Biochemist: The target is a DUF982 domain-containing protein, with this sequence: MEVQSMLLNDVKWEKPVTISLQNGAPRIFNGVYEAFDFLQHEWPARGDRAHEQALRLCRASLMGDVAGEIARTAFVAASRQAHCLMEDKAEAPNTIAS

The starting binder is an antibody Fv: VH: QVQLQESGPGLVKPSETLSLTCTVSGFSIKGKSWHWVRQAPGKGLEWLGVIFDPDLPSYNTPFTSRLTISVDTSKNQFSLKLSSVTAADTAVYYCARLRVSGIQHWGQGTLVTVSS VL: EIVLTQSPDFQSVTPKEKVTITCRASQSVRNYLHWYQQKPDQSPKLLIKHASELASGIPSRFSGSGSGTDFTLTINSLEAEDAATYYCQQAYSFLITFGQGTKLEIK

Predicted complex (target, then binder):
Amino acid sequence: MEVQSMLLNDVKWEKPVTISLQNGAPRIFNGVYEAFDFLQHEWPARGDRAHEQALRLCRASLMGDVAGEIARTAFVAASRQAHCLMEDKAEAPNTIAS
Amino acid sequence: QVQLQESGPGLVKPSETLSLTCTVSGFSIKGKSWHWVRQAPGKGLEWLGVIFDPDLPSYNTPFTSRLTISVDTSKNQFSLKLSSVTAADTAVYYCARLRVSGIQHWGQGTLVTVSS
Amino acid sequence: EIVLTQSPDFQSVTPKEKVTITCRASQSVRNYLHWYQQKPDQSPKLLIKHASELASGIPSRFSGSGSGTDFTLTINSLEAEDAATYYCQQAYSFLITFGQGTKLEIK
Repeated sequence: MEVQSMLLNDVKWEKPVTISLQNGAPRIFNGVYEAFDFLQHEWPARGDRAHEQALRLCRASLMGDVAGEIARTAFVAASRQAHCLMEDKAEAPNTIAS
Repeated sequence: QVQLQESGPGLVKPSETLSLTCTVSGFSIKGKSWHWVRQAPGKGLEWLGVIFDPDLPSYNTPFTSRLTISVDTSKNQFSLKLSSVTAADTAVYYCARLRVSGIQHWGQGTLVTVSS
Repeated sequence: EIVLTQSPDFQSVTPKEKVTITCRASQSVRNYLHWYQQKPDQSPKLLIKHASELASGIPSRFSGSGSGTDFTLTINSLEAEDAATYYCQQAYSFLITFGQGTKLEIK
């Protein structure tokens, strides 16, 4: 029920975020729900302030309090702090529809 | 039904700290975002900042050095402190519940006058 | 900072006429653009959310349109009670901003 209520506000990002998993495989996130689920259940690093802030802003976005781009920025910051963000030529426009 | 009500002194001396509290009823403030907006007499609306409960604030650029917004979940209240006030800070202050869909709920507003 | 510029600043209008107010954003806000009505000595009241959705309890003579950077509020048949100041507001960015306001008066 709670997850389903949040999905009403899951706006896909125009520009995805890509994370490098521990096995080296890339994982692409197209929206706030995918990022929130990963932060909550699969986050590979120790929780720090950036991780907690990303959780809070992703949840806020799913609840309709902030725009999805704000949640994206927080997810990128947490991923960069955890050294798993793939900053790539894919920062050059990811044109995959979200 | 959600209601927001501002409280605090209506008169503040220059250089002192303006302090206001918003009491929220009909709704828990926990885990949600809460905003302050002001309006100088005869002027437009000016957003001051937001607090994401309990400790994630964001402030409008001119106020970053003077503004503090905080939450007291035990009293279901959030607060504004604006330091080093001048006459330019005379305004009606509103607390607000702002979402991406806009502000459905505003406080009634409280006039704060900065004067000797 | 996303600047919202309204036009006109002031308009004096006759009842039952159509009124159009515009809001232009300095960059795209998609549909995160909302309209408010404020009467003297009152809190603002939400009229239109997400550019075009009427808020609860708002008469159907009010409508909104636009997306991205150019938005319009329309009052299709002005009533005397619609004399007020109107503001647009964006919630696309973390830094919330309002337009400067448009004051409508009755002739």

Where do they meet?

Structural biologist: The site combines the target's helical Q53, R56, L57, A60, M63, E69 and I70 with loop residues K12, E14 and G64 to A67. I mark antibody residues HC or LC, for heavy or light chain, numbered sequentially along each; unmarked residues are the target's. Every structure and binding effect we discuss is predicted, not measured. Each mutant is built on the baseline, the best design so far, and compared with it.

Biochemist: What happens with LC R30->K and LC F94->N together?

Structural biologist: LC R30 only grazes E14, while LC F94 rests against I70. Computed binding is about the same, so the starting design stays the baseline. LC K30 contacts E14 and forms a salt bridge with E69, and LC N94 still meets I70, but HC D55 loses its salt bridge to R56. Gains and losses may cancel.

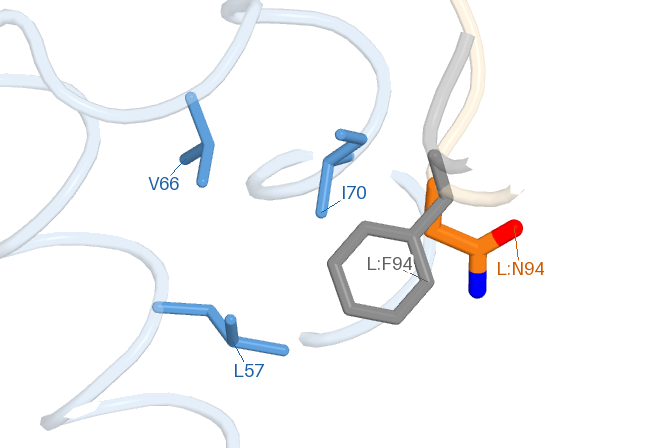
LC F94->N near L57, V66 and I70, with the old side chain gray, the new one orange and target residues blue. Each close-up shows one of several predicted models, with close polar atoms joined by dashes; the discussion ignores those that don't recur across predictions.

Biochemist: And HC F52->P?

Structural biologist: That ring lies against L57, A60 and V66. With proline, computed binding goes down. The mutant has no reliable pose, so its contacts are unknown, but proline probably covers this hydrophobic patch poorly and may distort the loop.

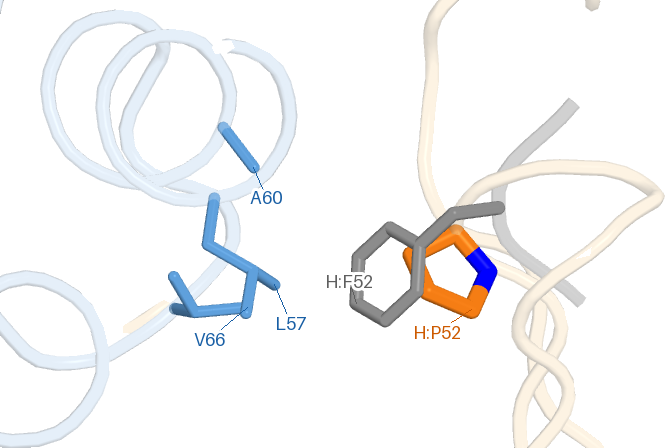
HC F52->P beside L57, A60 and V66.

Biochemist: What about HC S58->F with LC Y92->L?

Structural biologist: HC S58 makes no consistent contact, and LC Y92 just brushes A67 and I70. Computed binding goes up, and both substitutions enter the baseline. HC F58 reaches Q53 and L57, and LC L92 sits against E69, though HC P54 loses contact with R56. Burying more surface plausibly helps, but I cannot divide the credit.

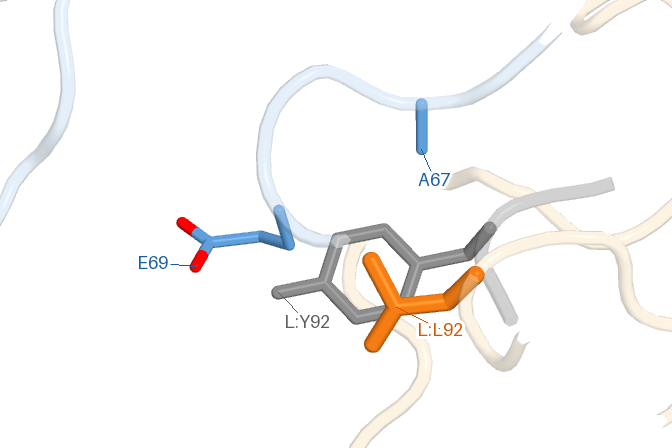
LC Y92->L with A67 and E69.

Biochemist: How does HC L56->D fare?

Structural biologist: In this baseline the leucine leans on Q53 and R56. The substitution sends computed binding down. Aspartate forms its own salt bridge to R56, but HC D55 loses that pairing, and the backbone hydrogen bonds from HC F52 and HC D53 to R56 disappear. The new charge seems to compete with an arrangement that already holds the arginine.

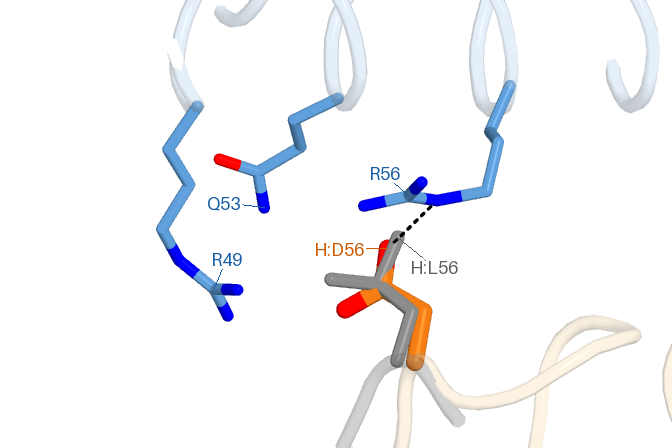
HC L56->D among R49, Q53 and R56.

Biochemist: Suppose we combine LC R30->I and LC Y32->H.

Structural biologist: LC R30 now forms salt bridges with E14 and E69, and LC Y32 touches A67. Computed binding hardly moves, and neither substitution is kept. Histidine still touches A67, isoleucine finds no lasting partner, and HC V100 loses its A67 contact. Those salt bridges may be worth little, as is common where water competes for charges.

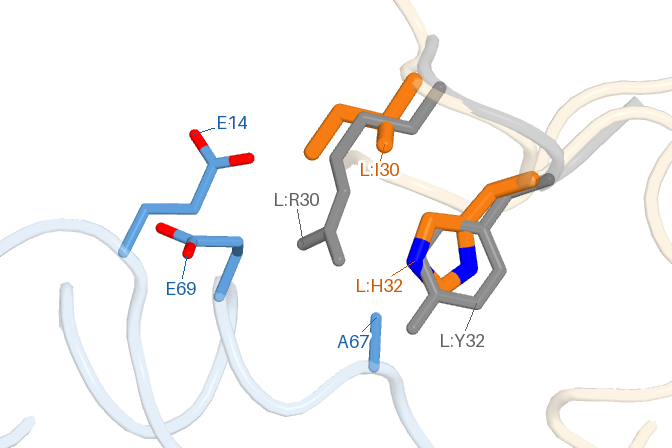
LC R30->I and LC Y32->H with E14, A67 and E69.

Biochemist: What do HC L56->Y and HC R99->H do together?

Structural biologist: HC L56 contacts Q53 and R56. HC R99 hydrogen-bonds to the M63 backbone, lies against G64 and pairs with D65. Computed binding goes down sharply, and no trustworthy pose emerges. Histidine is shorter than arginine and mostly neutral, so it probably cannot do the same work, though the tyrosine may also contribute.

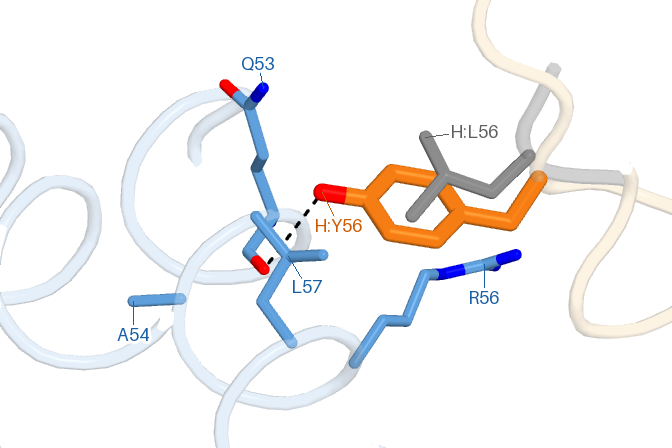
HC L56->Y near Q53, A54, R56 and L57.

Biochemist: And exchanging residue types, with HC F52->L and HC L56->F?

Structural biologist: HC F52 covers L57, A60 and V66, with HC L56 against Q53 and R56. Here computed binding goes down. HC F56 adds L57, but HC L52 touches only L57, and HC F58 loses it. Both backbone hydrogen bonds and the salt bridge to R56 also go. A ring elsewhere in the loop apparently cannot replace the original.

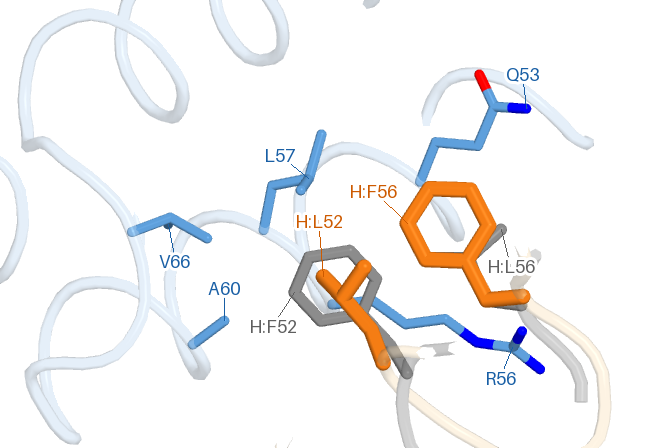
HC F52->L and HC L56->F with Q53, R56, L57, A60 and V66.

Biochemist: What does LC A91->T do?

Structural biologist: The alanine is at the fringe of A67 and I70. Computed binding goes up, so threonine joins the baseline. It touches those residues just as faintly, and LC F94 loses a contact with L57. The contacts do not explain this gain.

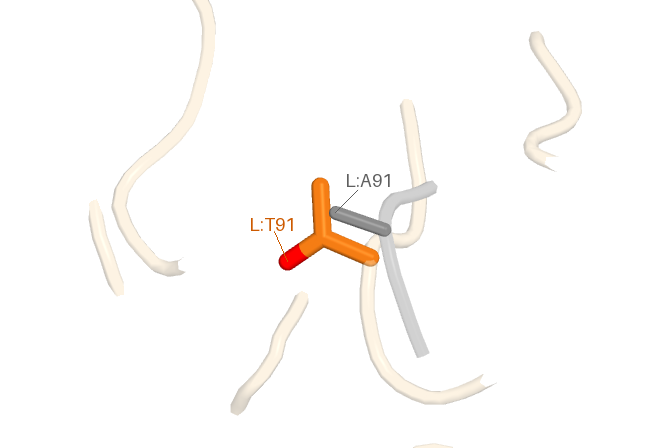
LC A91->T, with no target residue close enough to draw.

Biochemist: How about HC R97->I?

Structural biologist: This arginine makes a salt bridge with D65. Without it, computed binding goes down steeply. The mutant cannot be placed with confidence, but isoleucine has no charge to offer, which suggests that D65 needs this partner even with HC R99 present.

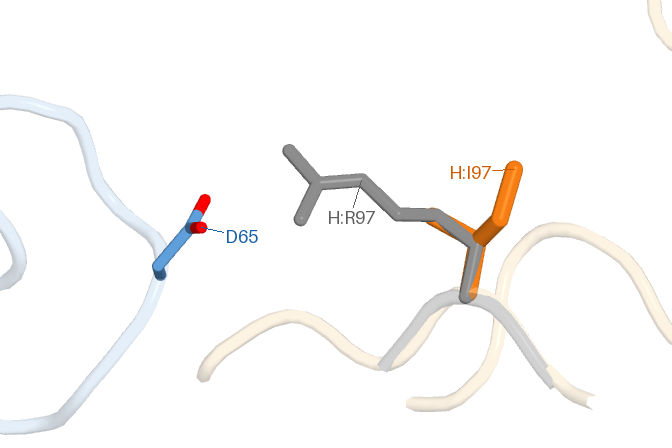
HC R97->I near D65, with the mutant laid onto the baseline's pose.

Biochemist: Take HC G31->W together with HC F52->Y.

Structural biologist: The glycine skims M63, while the phenylalanine covers L57, A60 and V66 and has a backbone hydrogen bond to R56. Computed binding goes far down. Tryptophan only grazes R59; tyrosine keeps the hydrophobic contacts but loses that hydrogen bond. Either the added bulk or a hydroxyl near a nonpolar patch could be responsible.

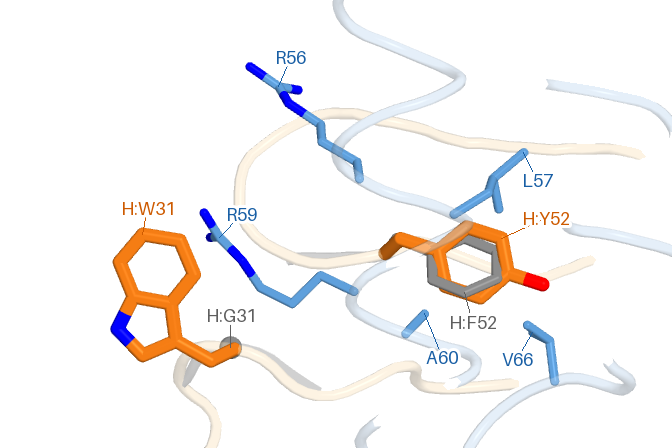
HC G31->W and HC F52->Y with R56, L57, R59, A60 and V66.

Biochemist: What if HC F52->Y comes with LC T91->N instead?

Structural biologist: HC F52 has those same contacts, and LC T91 lightly touches A67 and I70. Computed binding goes down with this pair. Both new residues preserve the old contacts, and LC R30 gains a salt bridge to E69, so the contacts offer no explanation. Burying polar groups might be costly, but neither substitution is tested alone.

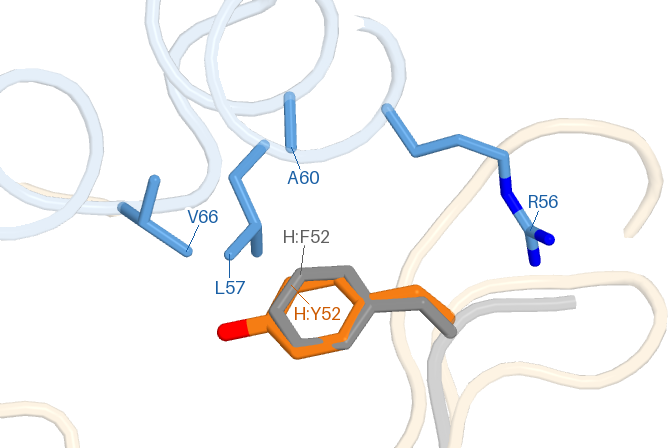
HC F52->Y beside R56, L57, A60 and V66.

Biochemist: And HC R99->W by itself?

Structural biologist: The arginine engages M63, G64 and D65. Replacing it drives computed binding down a long way. Tryptophan lies against M63 and G64 but makes neither the hydrogen bond to the M63 backbone nor the salt bridge to D65. Surface contact alone seems a poor substitute for those polar interactions.

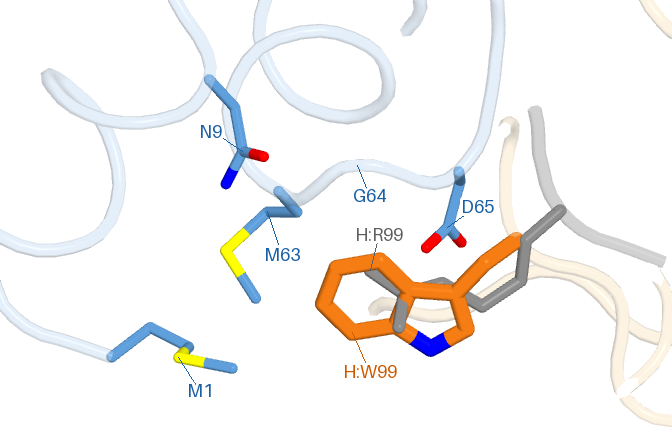
HC R99->W with M1, N9, M63, G64 and D65.

Biochemist: What comes of HC F58->S plus LC T91->G?

Structural biologist: HC F58 rests on L57, and LC T91 brushes A67 and I70. Computed binding goes down markedly. Serine has no stable contact, glycine just skims A67, and both backbone hydrogen bonds to R56 vanish. Shrinking both side chains may remove support for the surrounding loops, although their shares cannot be separated.

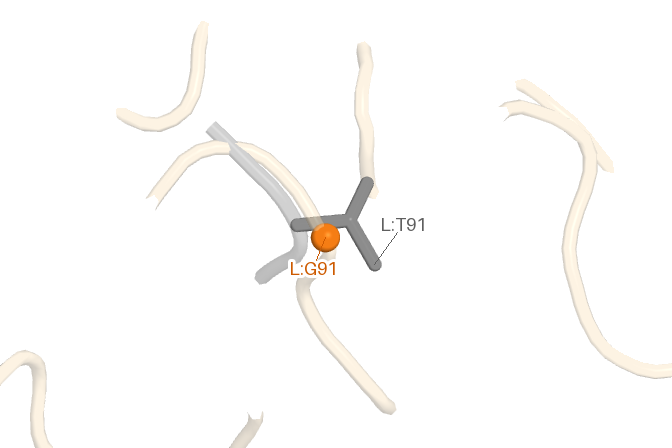
LC T91->G, with no target residue within drawing range.

Biochemist: Consider HC L56->E with HC R99->H.

Structural biologist: The leucine meets Q53 and R56, and the arginine holds the stretch from M63 to D65. Computed binding goes down heavily, with a pose too uncertain to describe. Both mutants carrying this histidine fare badly, consistent with a need for arginine, but glutamate could also disturb the contacts around R56.

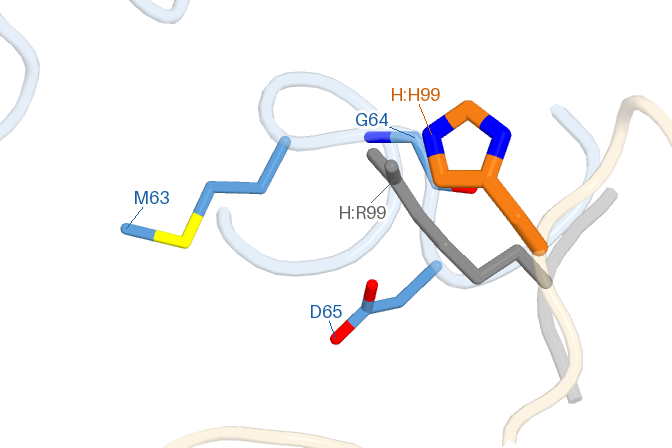
HC R99->H near M63, G64 and D65.

Biochemist: What is the effect of HC D55->W?

Structural biologist: The aspartate forms a salt bridge with R56. Computed binding goes down on replacing it. Tryptophan finds no steady partner, and both backbone hydrogen bonds to R56 are lost. HC P54 now touches R56 and LC R30 pairs with E69, apparently without compensating. The aspartate probably helps position R56 against the loop.

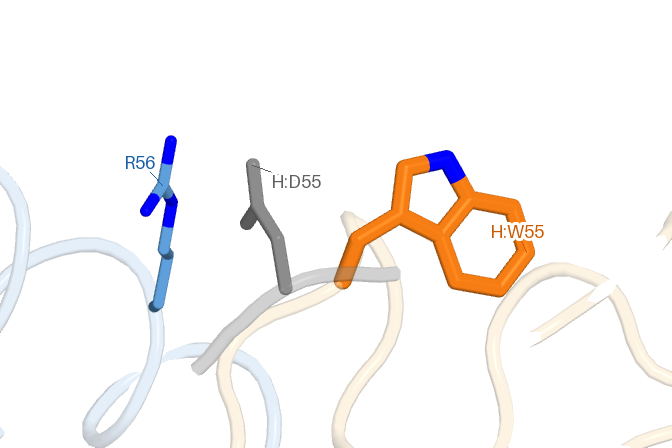
HC D55->W beside R56.

Biochemist: And HC D53->E with LC L95->P?

Structural biologist: HC D53 has a backbone hydrogen bond to R56, while LC L95 makes no persistent contact. This pair takes computed binding up and becomes part of the baseline. Glutamate keeps the hydrogen bond and proline stays out of steady contact, so the contacts leave the gain unexplained. Proline might stiffen its loop, but either substitution could matter.

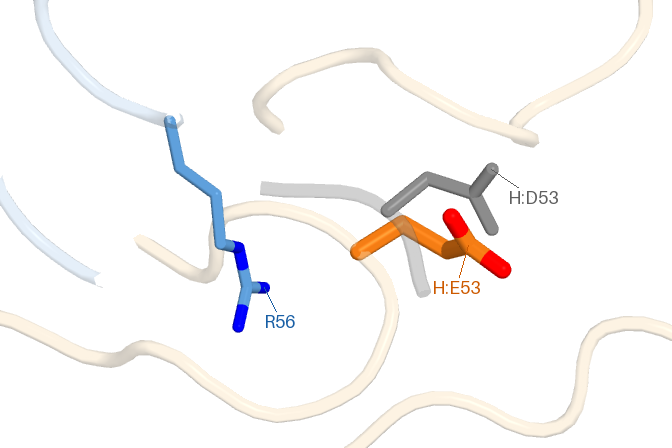
HC D53->E beside R56.

Biochemist: How does HC L56->D behave on this baseline?

Structural biologist: Leucine still lies against Q53 and R56, and computed binding again goes down. Aspartate hydrogen-bonds to Q53 and pairs with R56, and HC F52 gains side contact with that arginine. However, R56 loses its hydrogen bonds to HC F52 and HC E53 and its salt bridge to HC D55. It looks like the same unfavorable trade.

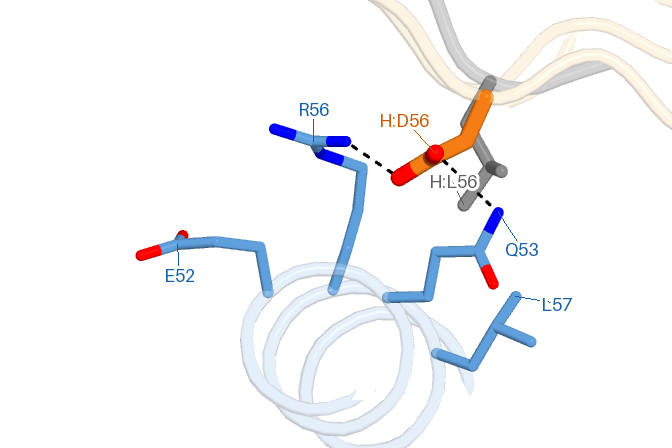
HC L56->D with E52, Q53, R56 and L57.

Biochemist: And HC L56->D combined with LC Y32->W?

Structural biologist: Leucine contacts Q53 and R56, and tyrosine contacts A67. Computed binding goes down by a wide margin. Aspartate forms salt bridges with R49 and R56, yet both backbone hydrogen bonds to R56 go, and tryptophan makes no consistent contact. Since aspartate alone costs less, the larger ring probably adds to the damage.

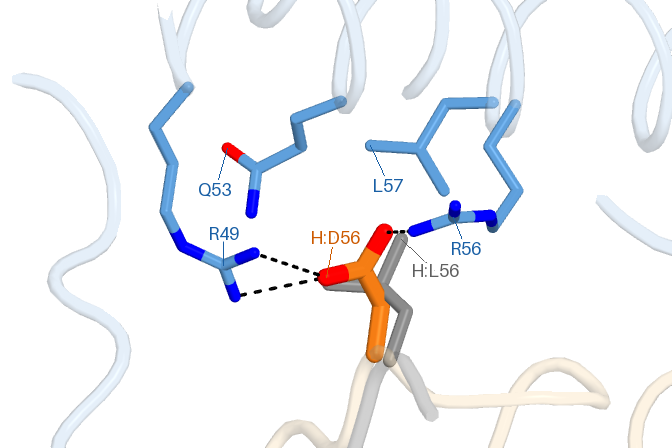
HC L56->D near R49, Q53, R56 and L57.

Biochemist: Which design is best overall?

Structural biologist: The one carrying HC D53->E, HC S58->F, LC A91->T, LC Y92->L and LC L95->P. Its computed binding is far above the start's, and its interface is predicted with confidence. Its sequence is: VH: QVQLQESGPGLVKPSETLSLTCTVSGFSIKGKSWHWVRQAPGKGLEWLGVIFEPDLPFYNTPFTSRLTISVDTSKNQFSLKLSSVTAADTAVYYCARLRVSGIQHWGQGTLVTVSS VL: EIVLTQSPDFQSVTPKEKVTITCRASQSVRNYLHWYQQKPDQSPKLLIKHASELASGIPSRFSGSGSGTDFTLTINSLEAEDAATYYCQQTLSFPITFGQGTKLEIK

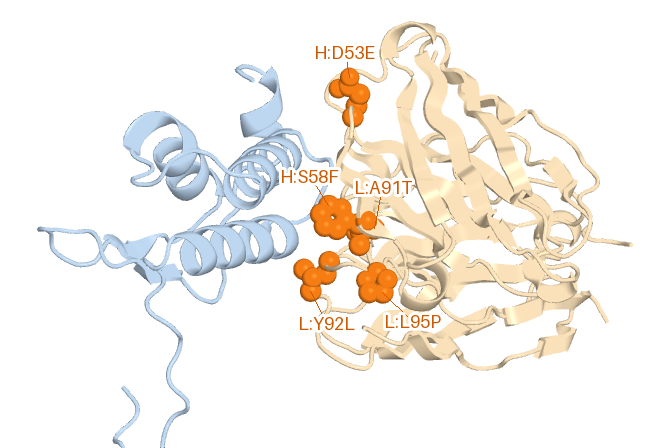
The final complex, with the target pale blue, the binder pale orange and side chains that differ from the start as orange spheres.

Biochemist: So what does this target want from a binder?

Structural biologist: The predictions favor arginines at HC 97 and HC 99 around D65, with HC S33 and HC V100 hydrogen-bonding to the same target loop. They favor phenylalanine at HC 52 over L57, A60 and V66, with HC F58 also on L57. R56 is best served by aspartate at HC 55, backbone hydrogen bonds from HC 52 and HC 53, and a neutral leucine at HC 56.

On the light chain they favor threonine at LC 91, for unclear reasons, while LC Y32, LC L92 and LC F94 cover A67, E69 and I70. LC 30 appears tolerant. They argue against removing either arginine at D65, replacing HC F52, putting an acid at HC 56, or placing tryptophan at HC 55 or probably LC 32. An extra salt bridge is not expected to help when it displaces the interactions already holding R56.